The starting design was an 89-residue minibinder of helices and strands, modelled with its sheet against the protein component of ribonuclease P from a Chloroflexota bacterium. All structures and binding outcomes described here were computed, and none has been measured.

Target sequence: MLPKRHRLTRSQDFTRARRFGRSSGSTLIALYLLPVRSSDIRIGFSVSKKIGKATIRNRVKRRMREAVRCHLPKLKPGQDLVFIARPAAAQASYGDLAEAIAHLLRRRGALVERMERAPNA

Starting binder: MKELYKELYKEIRKLEKEMRKNGYKPDVRLGRLSFDGEIYLAVYILISKKLLRENKKARKIIRKIEKLAEEIAKKEGVGFLFTVALKSD

Folding the sequences together gives this model.
């Protein structure tokens, strides 16, 4: 049996994060954050069919993924994060999406405050 | 593979002991990050800036933790994230 607890890709996992997680939003993106007991981090994206055709939805999802990727090393352990694109995201610039995501992550306390990379060899 | 995990946890326990010895509550976590189908082995170490700068033993242990965890990630075919976060002094 494949381990399911490391994936935030099933509809039930998205529903749990949306239902029990704390929500925060902007005009472009909603963020649901659910603290969990493990040290795992699970990140998911949802793009409603209301935004447009599959090509538009895939583009928005890809851009949100790219905007979140730079924050991965900074995420606190033990949380589920669901980013939901609002319809305005289809028309937003990448810069606006990235700023919205950074703002939401900071407002929700999802990021460590300061980082130091371990000394090199 | 089990031997690499045993060695990694041994080094984590060493770091936790060093943190306690210097008056800090240990916070070292090993977990997985799932990013829309991408999987990462993730190590998170919360440490004081003072301990990190002044304690050579802690720095050596942290470096060994990084190397062991990166090797595990390579063997598992997953990505690797290594985070040293600074707590306020």
């Amino acid at each position: 049996m494949l381990p399911k607890r490391h994936r935030l890709t099933r509809s039930q996992d998205f529903t749990r994060a949306r239902r029990f997680g704390r929500s925060s939003g902007s005009t472009l993106i909603a963020l649901y954050l659910l603290p969990v007991r493990s040290s795992d981090i699970r990140i998911g994206f949802s793009v409603s069919k209301k935004i447009g055709k599959a090509t538009i939805r895939n583009r928005v999802k890809r851009r949100m993924r790219e905007a979140v990727r730079c924050h991965l090393p900074k995420l606190k352990p033990g949380q589920d994060l669901v980013f939901i694109a609002r319809p305005a995201a289809a028309q937003a610039s990448y810069g606006d999406l990235a700023e919205a995501i950074a703002h939401l992550l900071r407002r929700r306390g999802a990021l460590v405050e300061r980082m130091e990379r371990a000394p090199n060899a | 593979m089990k031997e690499l995990y045993k060695e990694l946890y041994k080094e984590i326990r060493k770091l936790e002991k060093e943190m306690r010895k210097n008056g800090y509550k240990p916070d070292v976590r090993l977990g997985r990050l799932s990013f829309d189908g991408e999987i990462y082995l993730a190590v998170y170490i919360l440490i004081s800036k003072k301990l990190l700068r002044e304690n050579k033993k802690a720095r050596k242990i942290i470096r060994k933790i990084e190397k062991l965890a990166e090797e595990i990630a390579k063997k598992e075919g997953v990505g690797f994230l290594f985070t040293v976060a600074l707590k306020s002094d």

The binder's first strand paired backbone to backbone with target Ile41 and Ile43, while its third strand paired with target Arg114 and Glu116. Between these pairings, binder side chains covered a nonpolar surface around target Leu72. Nearby, binder Asp36 formed salt bridges with target Lys61 and Arg65. Each new design was made from, and compared with, the best one so far, called the parent.

The first change, A85D, replaced a third-strand alanine that rested against target Val112. The prediction was that it weakened binding greatly. The aspartate still met Val112, but binder Leu33 and Asp36 lost their contacts with target Ile43, and Asp36 also left target Phe45. A charge beside a nonpolar group was probably costly enough to disturb distant parts of the interface.

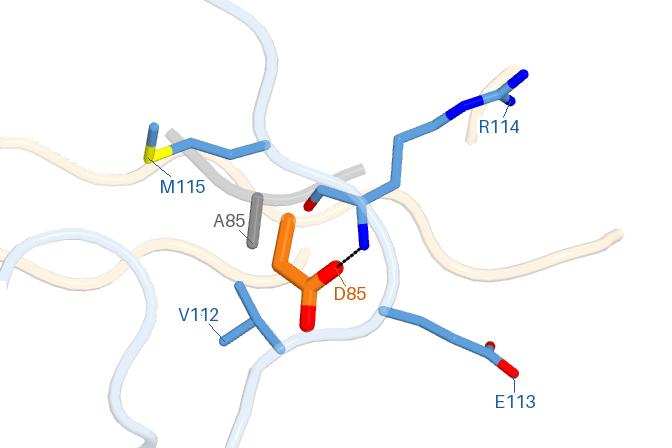
A85D near target Val112, Arg114 and Met115, with the old side chain gray, the new one orange and target residues blue. In every panel, a dashed line is a polar contact in that particular model; the text counts only contacts that most of the models share.

L33E changed a first-strand leucine that lay against target Ile41, Ile43 and Leu72. Carrying it, the binder was expected to bind far less readily. No reliable pose emerged, so new contacts could not be read. Burying a carboxylate among these hydrocarbon side chains would likely strip away its water without supplying a partner.

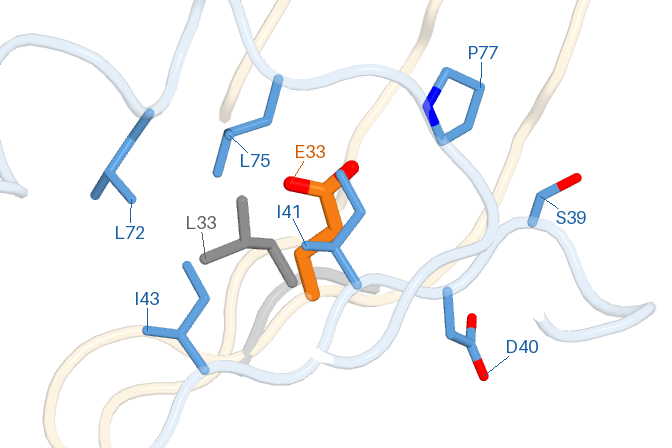
L33E, laid onto the parent's pose, near target Ile41, Ile43 and Leu72.

V84A shortened a third-strand valine whose backbone hydrogen-bonded to that of target Glu116. When introduced, it impaired predicted binding. Ala84 paired with and leaned on target Met115 instead, binder Leu52 also shifted from Glu116 to Met115, and binder Thr83 lost its contact there. Valine favors strand geometry more than alanine does, and may have held the pairing in register.

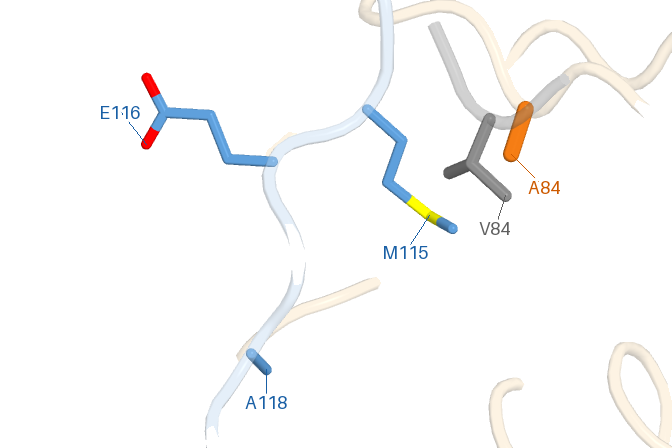
V84A beside target Met115, Glu116 and Ala118.

F35E and L81N came together. Binder Phe35, on the first strand, had nestled among target Ile43, Phe45, Arg65, Val68, Arg69 and Leu72, while third-strand Leu81 covered target Leu72 and Pro73. With both made, binding was predicted to be much poorer. The complex had no dependable arrangement. Both changes put polar groups on a largely nonpolar surface, a plausible cause, though their shares could not be separated.

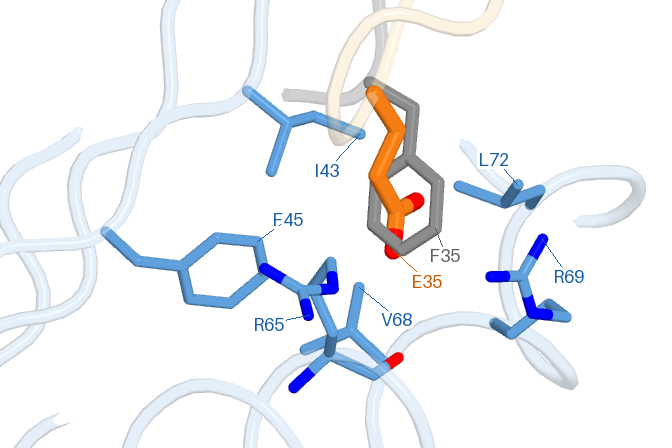
F35E, laid onto the parent's pose, among target Ile43, Phe45, Val68 and Leu72.

The next design combined D27N and E66R. Binder Asp27, on the first strand, had no consistent target contact, and Glu66, on the third helix, only grazed target Ala118. In the modelling, the pair appeared to compromise binding severely. No pose could be trusted, and the parent's sparse contacts at these sites did not explain the result.

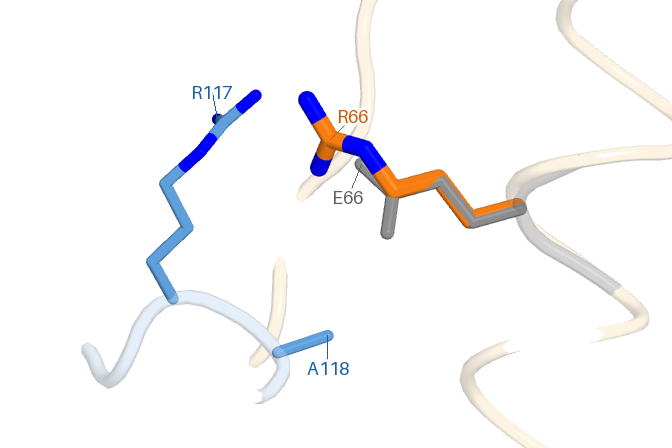
E66R, laid onto the parent's pose, near target Arg117 and Ala118.

L30T replaced a first-strand leucine that just brushed target Ser39. Predicted binding improved, and this design became the parent. Threonine touched Ser39 just as lightly, while binder Ile62 gained a contact with target Pro119. Threonine's preference for strands may have helped, but the local contacts offered no clear reason.

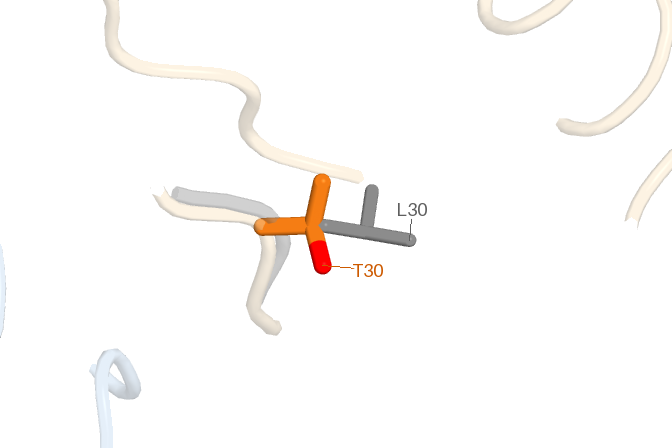
L30T, with no target residue close enough to be drawn.

I39W enlarged a second-strand isoleucine that touched target Leu2. The expectation was much weaker binding. Tryptophan kept Leu2 and reached target His6, while binder Ile62 lost target Pro119. The bulky ring may have fitted awkwardly, a reminder that touching more of a target need not help.

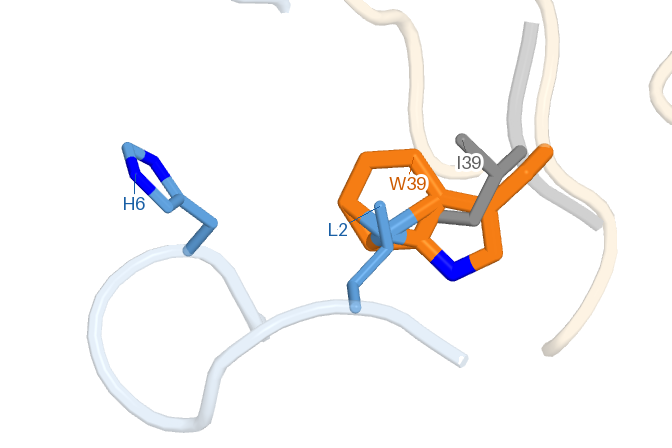
I39W beside target Leu2 and His6.

L33I exchanged the leucine lying on target Ile41, Ile43 and Leu72 for its isomer. So altered, the binder was predicted to bind far less readily. Ile33 reached only Ile41. Isoleucine branches closer to the backbone, so this site seemed to need leucine's shape as well as its nonpolar character.

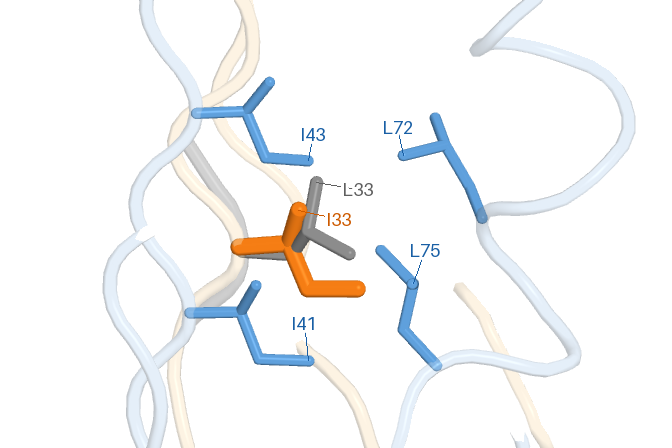
L33I near target Ile41, Ile43 and Leu72.

L86E changed a third-strand leucine that paired with the backbone of target Arg114 and lay against both Arg114 and Glu116. Once introduced, it sharply impaired computed binding. The binder's placement became uncertain. Leucine had probably covered the hydrocarbon stems of those charged residues, whereas glutamate would do so poorly and might repel Glu116.

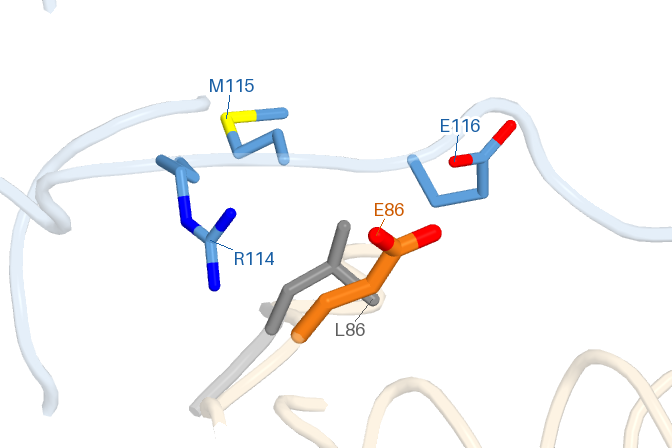
L86E, laid onto the parent's pose, beside target Arg114, Met115 and Glu116.

L52M replaced a second-helix leucine that leaned on target Glu116. With this change, binding was expected to be far poorer. Methionine met target Pro119 instead, and binder Ile62 lost its own contact with that proline. The more flexible side chain may have withdrawn support from the target segment paired with the binder's third strand.

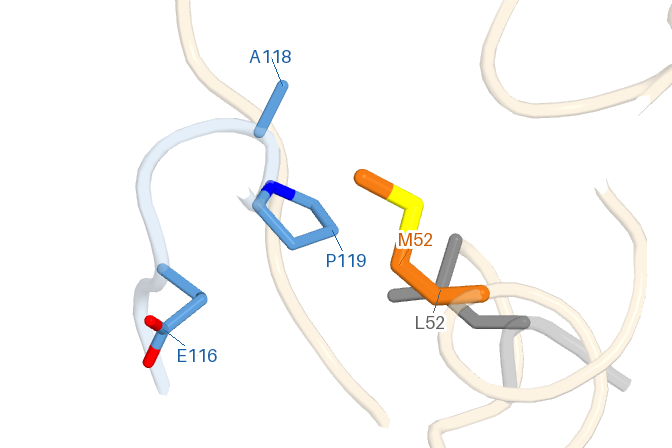
L52M near target Glu116, Ala118 and Pro119.

R29A trimmed a first-strand arginine that stretched across target Ser39 and Pro77. By the calculations, it appeared to compromise binding. Alanine retained Pro77 but no longer reached Ser39. Since the arginine had formed no salt bridge with the target, its length was perhaps what mattered.

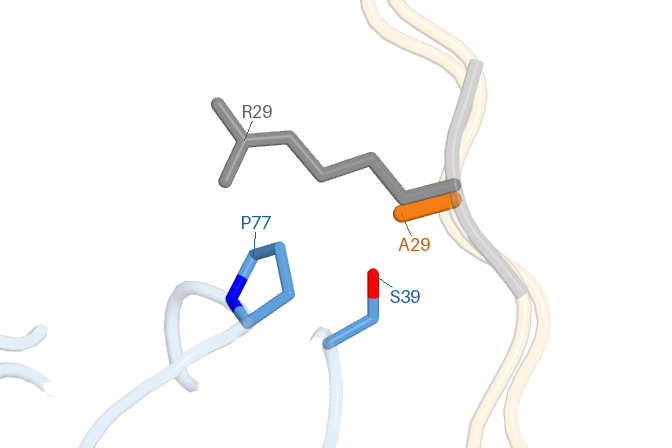
R29A near target Ser39 and Pro77.

S34Y changed a first-strand serine that hydrogen-bonded to the backbone of target His6, touched His6 and Arg42, and paired with target Ile41 and Ile43. Modelled binding improved, and the new parent carried both L30T and S34Y. Tyrosine preserved the strand pairing and spread over target His6, Asp40 and Arg42. Its broad ring apparently outweighed the loss of the His6 hydrogen bond and of binder Ile62's contact with target Pro119.

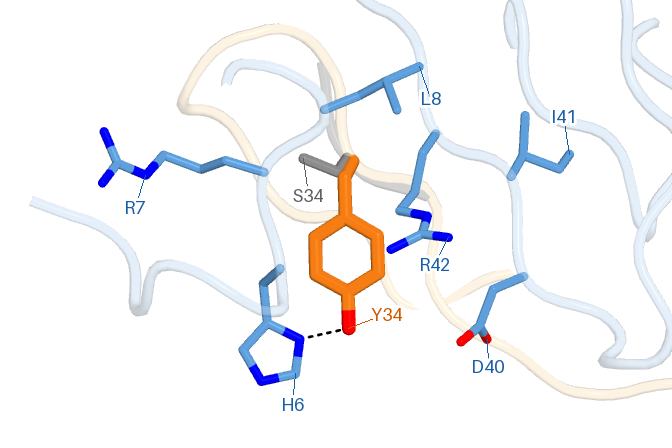
S34Y among target His6, Asp40 and Arg42.

R32E reversed the charge of a first-strand residue whose backbone hydrogen-bonded to target Asp40 and Ile41. The prediction was that this weakened binding. Both bonds survived and Glu32 touched target Leu2, but binder Tyr34 lost Asp40. Repulsion between the new glutamate and that aspartate was a possible cause.

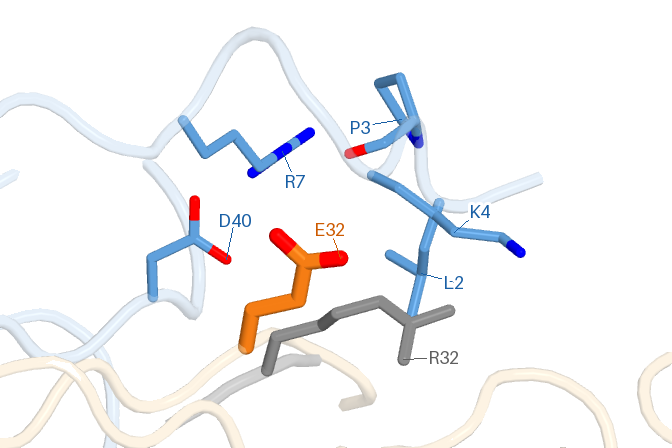
R32E near target Leu2, Arg7 and Asp40.

Y34E replaced the tyrosine covering target His6, Asp40 and Arg42. With glutamate there, the binder was expected to bind less readily. Strand pairing held, and binder Leu41 picked up target Leu2, but the new side chain rested only on Arg42, without a salt bridge. Coverage seemed to count for more here than an opposite charge.

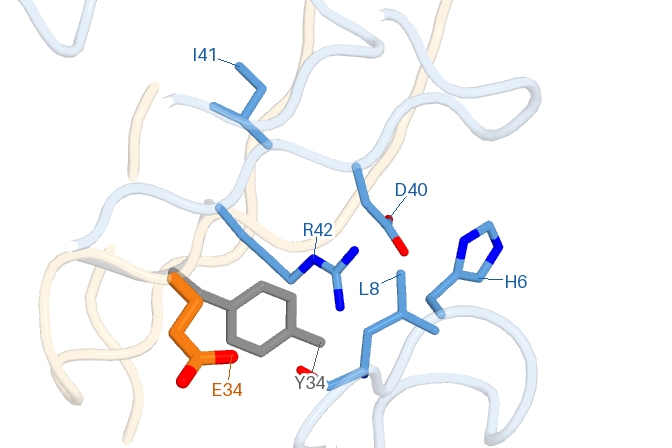
Y34E near target His6, Asp40 and Arg42.

E38D shortened a second-strand glutamate that formed a salt bridge with target Arg69. When introduced, it had little effect on predicted binding, and the parent was kept. Aspartate made only glancing contact with Arg69. The bridge probably contributed little, as is common where water competes for both charges.

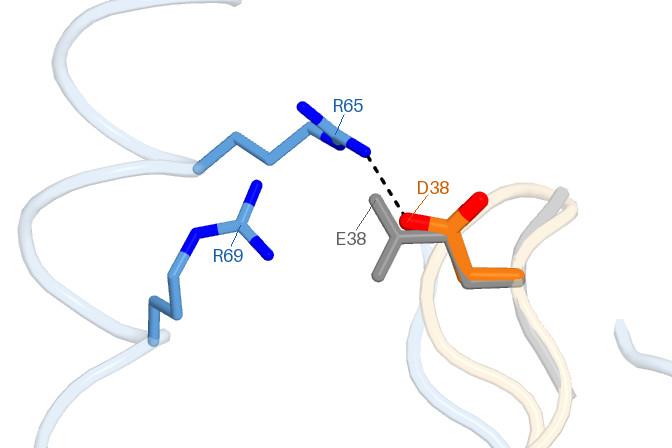
E38D near target Arg65 and Arg69.

Y34E was then combined with A85T, changing both the ring over target His6, Asp40 and Arg42 and the alanine against target Val112. With both made, computed binding was much poorer. Glu34 kept its strand pairing, touched target Arg7 and Arg42, and hydrogen-bonded to the backbone of target Leu8. Thr85 only skimmed target Val112 and Arg114, while other binder residues gained target Met1, Leu2 and Ala118. Because Y34E alone had cost less, threonine likely added to the loss, perhaps being too large or polar for the site, as aspartate may have been.

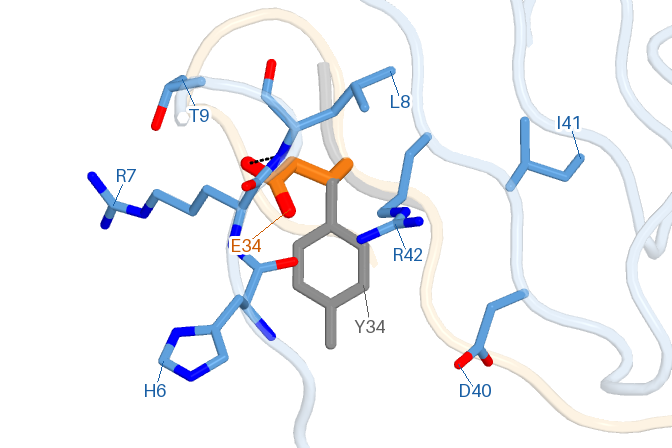
Y34E in the paired design, near target Arg7, Leu8 and Arg42.

L81E changed the third-strand leucine covering target Leu72 and Pro73. In the predictions, it appeared to compromise binding heavily. No convincing bound arrangement was found. As in the design containing L81N, a polar group probably suited this nonpolar patch badly.

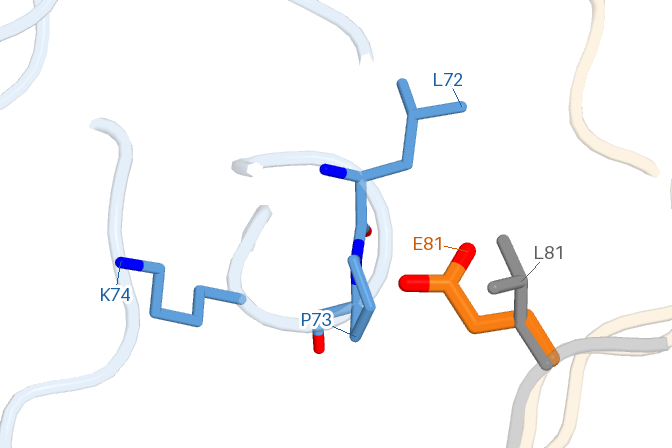
L81E, laid onto the parent's pose, near target Leu72, Pro73 and Lys74.

A42F and L81I were made together. Binder Ala42, on the second strand, had no lasting target contact, while Leu81 sat on target Leu72 and Pro73. Predicted binding improved, and both changes were kept. Phe42 reached target Ser39, Ile41 and Pro77, and Ile81 preserved the leucine's contacts. The ring may have filled unused space, but neither change was tried alone, so the credit belonged to the pair.

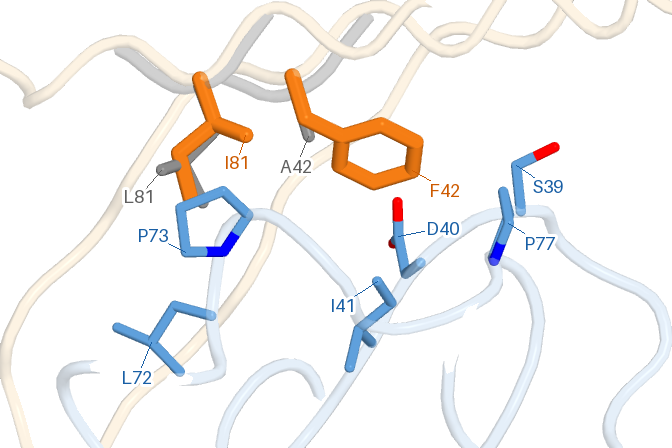
A42F and L81I with target Ser39, Ile41, Leu72, Pro73 and Pro77.

That design, carrying L30T, S34Y, A42F and L81I, was the best overall. Its interface was modelled with confidence, and it was predicted to bind far better than the starting design.

Final binder: MKELYKELYKEIRKLEKEMRKNGYKPDVRTGRLYFDGEIYLFVYILISKKLLRENKKARKIIRKIEKLAEEIAKKEGVGFIFTVALKSD

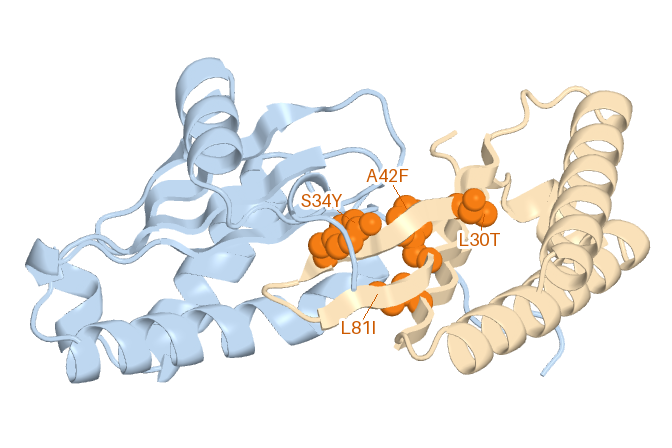
The whole final complex, with the target pale blue, the binder pale orange and side chains that differ from the start as orange spheres.

For this target, the predictions favored a binder that paired strands with target Ile41 and Ile43 on one side and Arg114 and Glu116 on the other, with closely fitted nonpolar side chains between them. On the binder, that meant leucine at 33, phenylalanine at 35 (changed only alongside 81), and leucine or isoleucine at 81. The second pairing fared best with binder Val84, a small Ala85, Leu86 and the supporting Leu52. Around this core, the predictions preferred a long arginine at 29, threonine at 30, arginine over glutamate at 32, a broad tyrosine at 34, and Phe42 together with Ile81, while either acidic residue served at 38. They disfavored acidic side chains at binder positions 33, 34, 81, 85 and 86, tryptophan at 39, and even mild exchanges at 33, 52 and 84 that altered the fit.